# Side-chain edits in a minibinder against Parachela profilin

The target is profilin from Parachela.

Target sequence: MSWQDYVNNNLLGTGTCTGAAIAGHDGNIWAEGGDIAGRVTQAELTKISNAFNDPSGFQADGVRIGGDRYIYLTSDGTVMRIKKGAGGAIIVKTGQAIILATYNDTIQPGQCSVVVEKLGDYLKSVGY

Starting minibinder: MTRKELYSIYYRIWRGIKLGEKRALEKAKGNRLLMAAITRTADKRLNALDDALVAALEEHDRQQ

Predicted starting complex, target first:
Amino acid sequence: MSWQDYVNNNLLGTGTCTGAAIAGHDGNIWAEGGDIAGRVTQAELTKISNAFNDPSGFQADGVRIGGDRYIYLTSDGTVMRIKKGAGGAIIVKTGQAIILATYNDTIQPGQCSVVVEKLGDYLKSVGY
Amino acid sequence: MTRKELYSIYYRIWRGIKLGEKRALEKAKGNRLLMAAITRTADKRLNALDDALVAALEEHDRQQ
């Protein structure tokens, strides 16, 4: 299964994510799709990866994805939650990867989080 | 009130909601309908708390 297959099938195809990306901790994008494809950047993803250890910059300045500003909510070292209007994003950090998924006002944040965390747990279990 | 102080209040309330949910689920163990209702109630409170944080941060930024 390719990285793009994970984005297409395990994230976007569930109906709980409007955009998605999978990247290394260095922000290098392995796959992307939906409303953030071609917009989210390596610099943005690198900042997100680093902020799991220290979110203070995000608390002060928000989180940029594709240039759009999200309000930082929480992170627990593994799962980060951020908000833009009635939508938002869920980010999961694994041993080698960052999984980012966005959702809109038709989707409950918990529905998106379940999907992203399930993929994150799988990737961790196979060494990513 | 600073942004940092707003987050501190948010996390205190957030942890309280999560702890209350955990305790209620433990008491309702084995009752699927009650456990689902407890989870729905906690989710509604957490979503409202998230909206409150966003609104407070926006108000704070407007005053700067």

All structures and effects on binding described here are computed predictions, and none has been measured.

## p.Leu53Arg

The p.Leu53Arg design is expected to be a much weaker binder than the starting sequence, which remains the parent. Leu53, in the binder's second helix, lightly contacts target Tyr72 and Leu73. With arginine there, the binder cannot be placed reliably. A long, charged side chain is probably hard to accommodate against this hydrophobic part of the target's sheet.

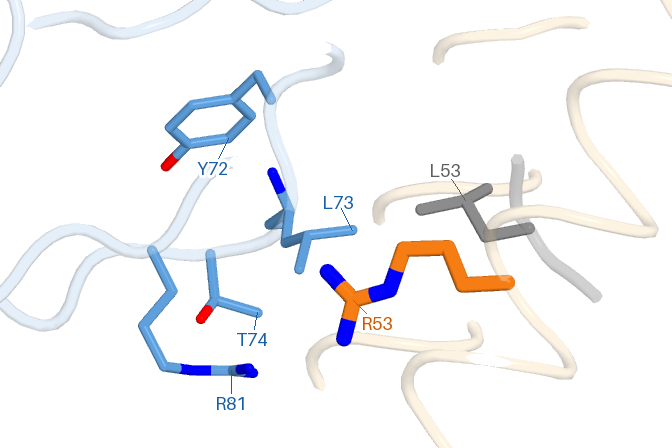
The p.Leu53Arg edit near target Tyr72, Leu73, Thr74 and Arg81, with the old side chain gray, the new one orange and target residues blue. Only one of the repeated predictions is pictured each time, with dashes for its possible hydrogen bonds; the text goes by what most predictions agree on, which may be fewer bonds.

## p.Asp50Ala

Predicted binding is weaker with p.Asp50Ala, and the edit is dropped. Asp50, in the second helix, lies against target Leu73 and forms a salt bridge with target Arg81. Alanine keeps the leucine contact but cannot pair with the arginine, and binder Tyr10 also loses its hydrogen bond to Arg81. The carboxylate may therefore help hold Arg81 where the tyrosine can reach it.

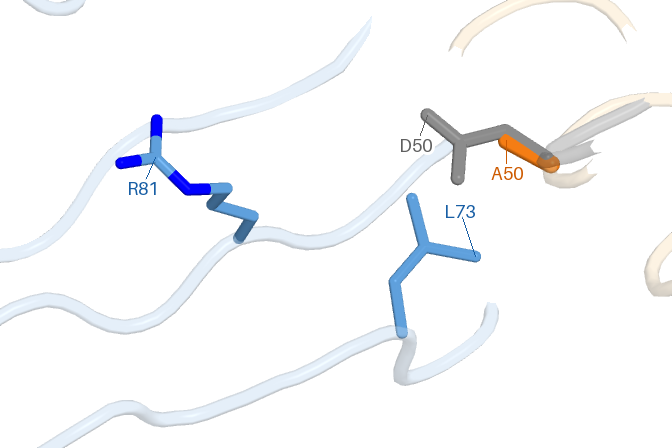
The p.Asp50Ala edit beside target Leu73 and Arg81.

## p.Tyr7Ser

The p.Tyr7Ser edit is computed to be strongly unfavorable and is not kept. From the first helix, Tyr7 rests against target Gln59 and Tyr72 and hydrogen-bonds to the Tyr72 backbone. The serine design has no dependable placement on the target. Serine retains a hydroxyl, but presumably lacks the reach for that bond and the surface to replace the ring.

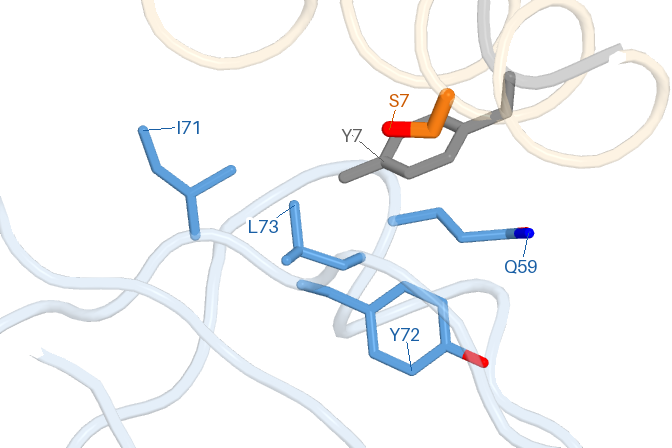
The p.Tyr7Ser edit with target Gln59, Ile71, Tyr72 and Leu73.

## p.Asp51Ala

Predicted binding is essentially unchanged by p.Asp51Ala, so the parent stands. Asp51, in the second helix, only grazes target Lys83, and alanine makes no persistent contact. Elsewhere, binder Tyr10 gains contact with target Leu73, while binder Arg3 loses a hydrogen bond to the backbone of target Ala60. The charge at position 51 seems dispensable in this parent.

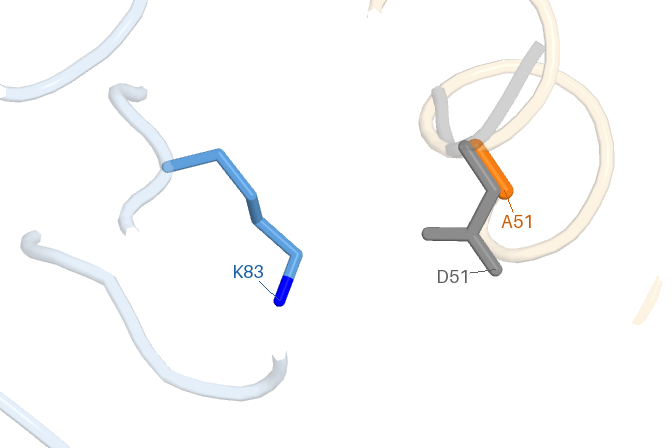
The p.Asp51Ala edit near target Lys83.

## p.Trp14Tyr

With p.Trp14Tyr, the design is expected to be a stronger binder and becomes the parent. Trp14, in the first helix, makes only glancing contact with target Thr74 and Arg81, whereas tyrosine settles against Thr74. Binder Tyr10 and Asn47 gain contacts with target Leu73 and Pro109, respectively, although binder Arg3 loses its bond to target Ala60. The smaller ring may let both helices sit more snugly.

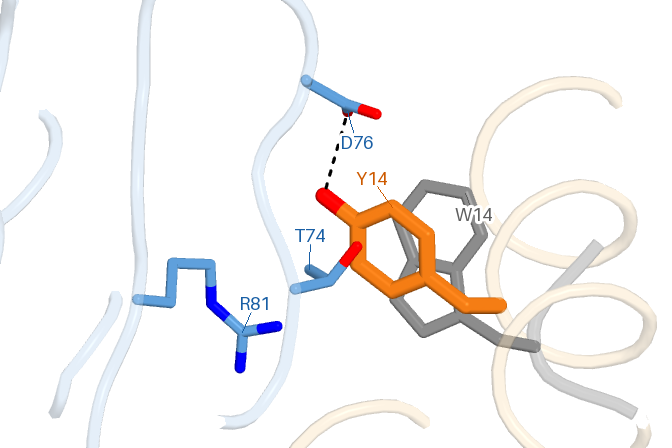
The p.Trp14Tyr edit with target Thr74, Asp76 and Arg81.

## p.Tyr7Trp

Predicted binding is far weaker for p.Tyr7Trp, which is discarded. In this parent, Tyr7 contacts target Gln59, Tyr72 and Leu73 and keeps its bond to the Tyr72 backbone. Tryptophan leaves the binding mode uncertain. Its indole is bulkier and carries its hydrogen-bond donor in a different place, so aromatic character alone appears insufficient.

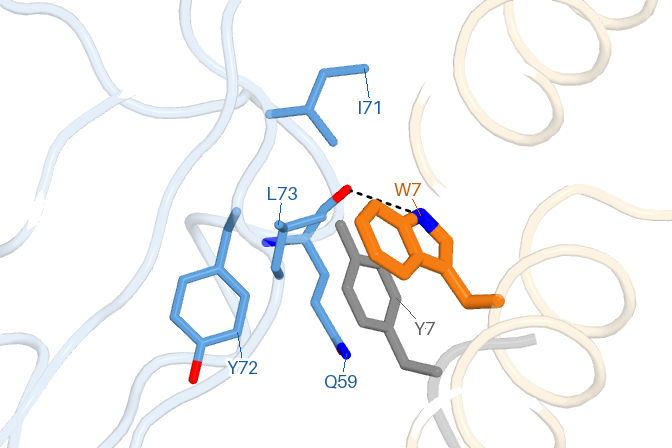
The p.Tyr7Trp edit among target Gln59, Ile71, Tyr72 and Leu73.

## p.Leu46Val

The p.Leu46Val edit is computed to be favorable and is carried forward alongside p.Trp14Tyr. Leu46, in the second helix, has no consistent contact with the target, while valine just reaches target Arg81. Binder Tyr10 also loses its contact with target Leu73. These small shifts do not explain the gain well, though a shorter side chain might leave more room around Arg81.

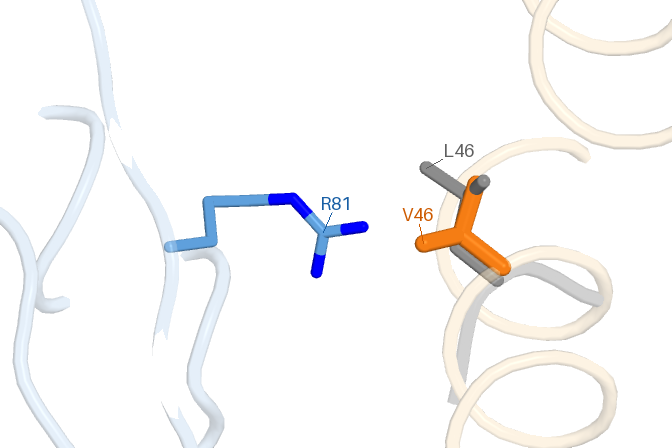
The p.Leu46Val edit beside target Arg81.

## p.Tyr7Phe

The p.Tyr7Phe design is expected to be a much weaker binder, and the parent keeps tyrosine. Phenylalanine lacks only the hydroxyl, yet the bond to the target's Tyr72 backbone disappears, and close packing with target Gln59 and Tyr72 gives way to slight contact with them and Ile71. This suggests that the hydroxyl both supplies a hydrogen bond and holds the ring in place.

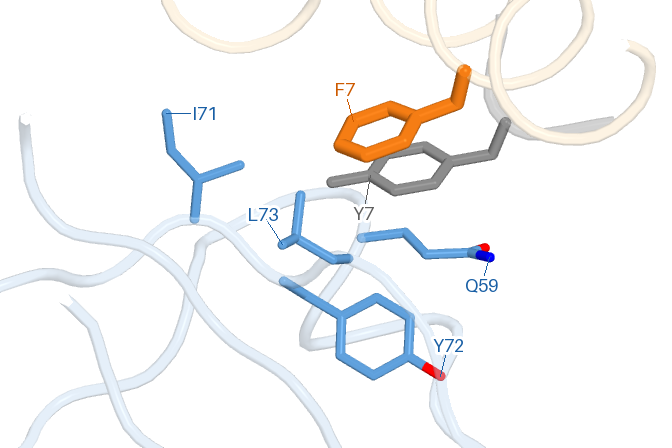
The p.Tyr7Phe edit with target Gln59, Ile71, Tyr72 and Leu73.

## p.Thr2Ser

The p.Thr2Ser edit is computed to be neutral and is not adopted. Position 2 lies in a loop at the binder's amino terminus, where neither residue engages the target steadily. Removing a methyl group here plausibly leaves the interface undisturbed.

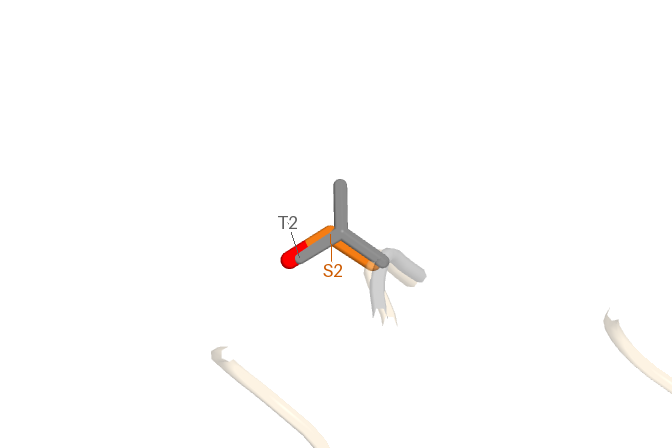
The p.Thr2Ser edit, with no target residue near enough to draw.

## p.Thr41Ser

Predicted binding stays about the same with p.Thr41Ser, leaving the parent in place. Position 41 belongs to the second helix, but neither threonine nor serine makes lasting contact with profilin. Both are small and polar, and the helix appears to tolerate either.

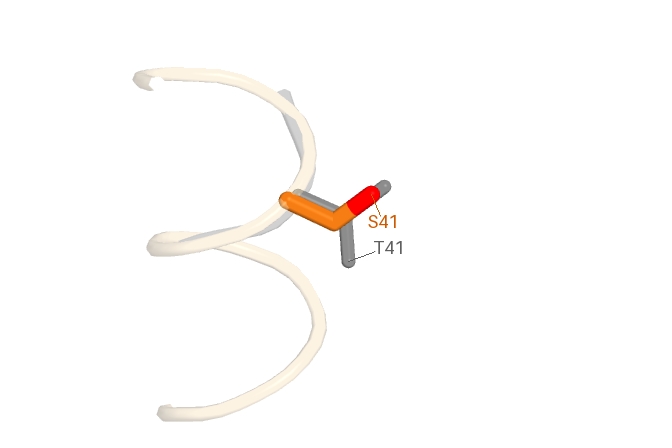
The p.Thr41Ser edit, with no target residue within drawing range.

## p.Asn47Thr

The p.Asn47Thr design is expected to bind about as well as the parent, which retains asparagine. Asn47, in the second helix, sits against target Pro109, and the shorter threonine only skims it. Binder Tyr10 meanwhile regains contact with target Leu73. The changes may offset each other, or the proline contact may contribute little.

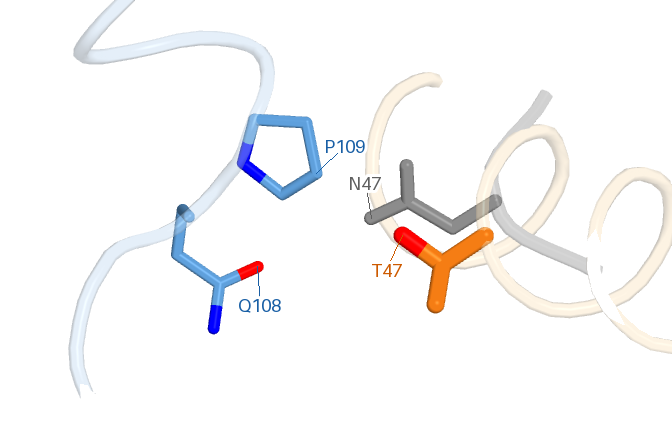
The p.Asn47Thr edit near target Gln108 and Pro109.

## p.Tyr11Ile

Predicted binding is stronger with p.Tyr11Ile, which joins p.Trp14Tyr/p.Leu46Val in the new parent. Tyr11, in the first helix, initially hydrogen-bonded to target Gln59 and the Leu73 backbone, but by this stage it only leans on target Thr74. Isoleucine makes even less contact with Thr74, while binder Tyr7 and Tyr10 both gain packing against Leu73. The benefit is probably indirect, with the smaller side chain letting neighboring rings approach the target.

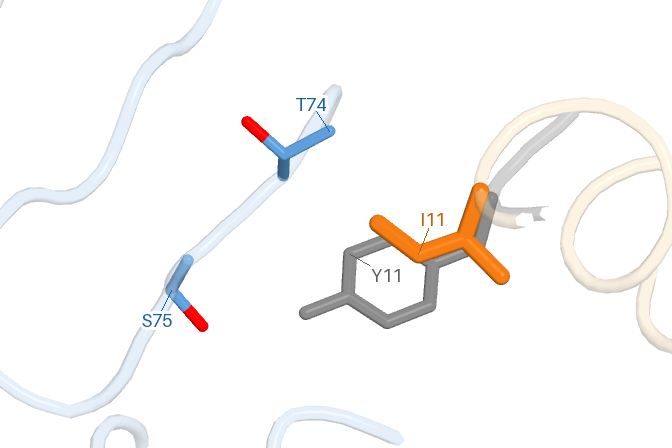
The p.Tyr11Ile edit beside target Thr74 and Ser75.

## p.Asp51Glu

The p.Asp51Glu edit leaves predicted binding much as it was and is not kept. In this parent, Asp51 forms a salt bridge with target Lys83, whereas the longer glutamate merely brushes the lysine. As alanine was also tolerated earlier, this charge pair seems to add little, perhaps because water competes for both partners.

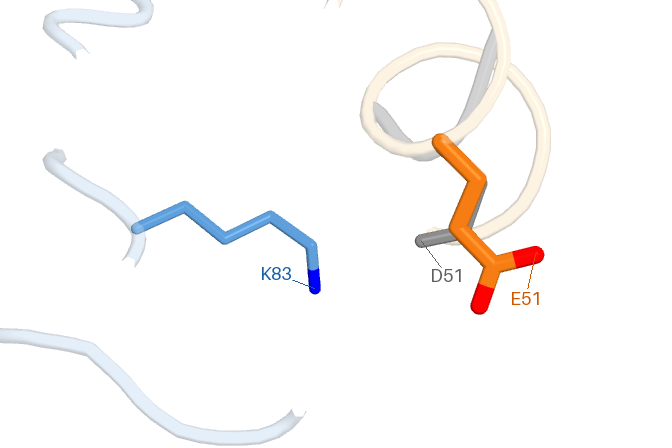
The p.Asp51Glu edit near target Lys83.

## p.Asp50Glu

Although it conserves charge, p.Asp50Glu is computed to be strongly unfavorable, and aspartate stays. Glutamate preserves both the contact with target Leu73 and the salt bridge with target Arg81. However, binder Tyr10 loses its hydrogen bond to Arg81, and binder Asp51 loses its salt bridge with target Lys83. The extra methylene likely distorts the surrounding polar network. Alanine also cost the Tyr10 bond, suggesting that both the charge and the length of aspartate matter.

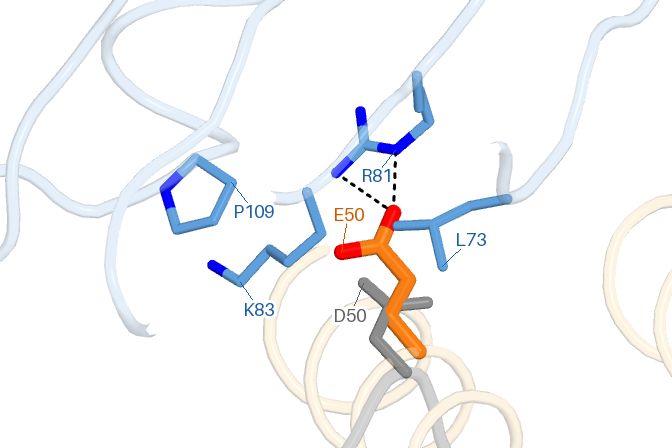
The p.Asp50Glu edit with target Leu73, Arg81, Lys83 and Pro109.

## p.Tyr7Thr

With p.Tyr7Thr, the design is expected to be a far weaker binder and is set aside. The parent's Tyr7 nestles among target Gln59, Tyr72 and Leu73 while bonding to the Tyr72 backbone. Threonine yields no trustworthy arrangement of the complex. Like serine, it probably holds its hydroxyl too close to the helix and leaves the ring's space unfilled.

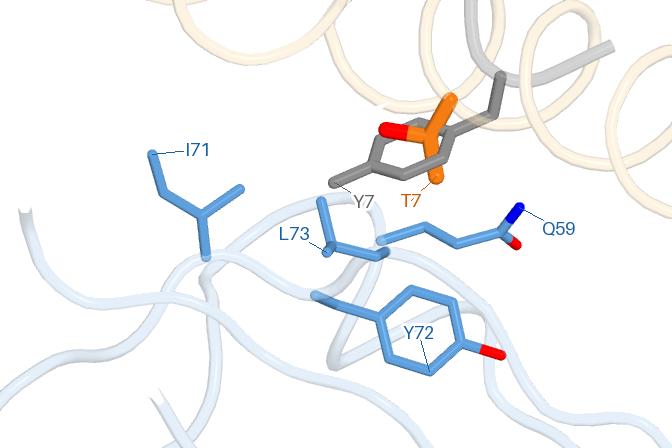
The p.Tyr7Thr edit among target Gln59, Ile71, Tyr72 and Leu73.

## p.Val46Leu

Predicted binding is weaker with p.Val46Leu, so valine is retained. Restoring the original leucine removes the faint contact with target Arg81 and adds nothing steady in its place. The preference for valine thus holds with isoleucine at binder position 11, although the contacts still give no clear reason for it.

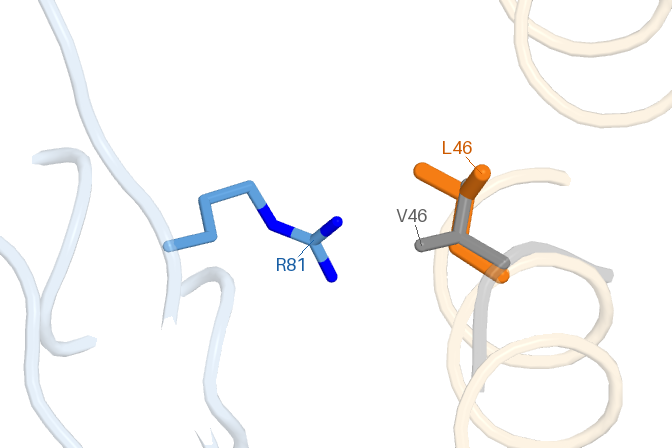
The p.Val46Leu edit beside target Arg81.

## The p.Tyr11Ile/p.Trp14Tyr/p.Leu46Val design

The best design overall carries p.Tyr11Ile/p.Trp14Tyr/p.Leu46Val. It is expected to be a much stronger binder than the starting sequence, and its interface is modelled with confidence.

Final sequence: MTRKELYSIYIRIYRGIKLGEKRALEKAKGNRLLMAAITRTADKRVNALDDALVAALEEHDRQQ

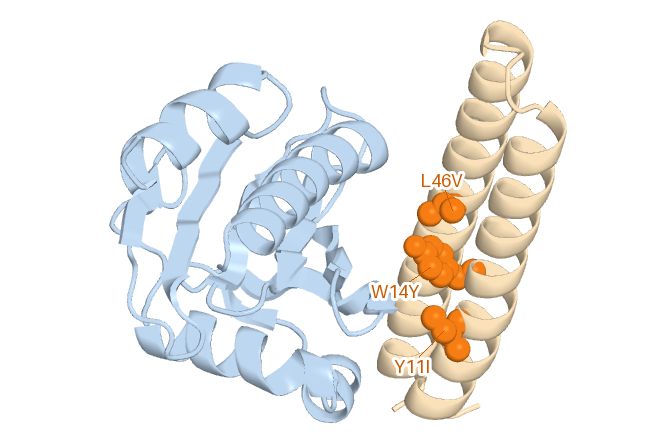
The final complex, with the target pale blue, the binder pale orange and side chains that differ from the start as orange spheres.

## What this profilin asks of a binder

The predictions favor a binder that covers the target's strand from Ile71 to Thr74 and pairs precisely with target Arg81. Binder position 7 calls for tyrosine, whose ring meets Gln59, Tyr72 and Leu73 while its hydroxyl reaches the Tyr72 backbone. Position 50 calls for aspartate, which shares Arg81 with binder Tyr10. Binder Leu53 and Val54 supply nonpolar surface against target Leu73 and Ile71, respectively, although Tyr10 and Val54 were never varied.

Around this core, the predictions favor somewhat smaller side chains than the original ones: isoleucine at binder position 11, tyrosine at 14, against target Thr74 and Arg81, and valine at 46. Positions 2, 41, 47 and 51 tolerate the substitutions tried, even though the final design has Asn47 hydrogen-bonded to target Gln108 and Asp51 paired with target Lys83. The changes to avoid are arginine at position 53, loss or lengthening of the acid at 50, and replacement of Tyr7, even by phenylalanine.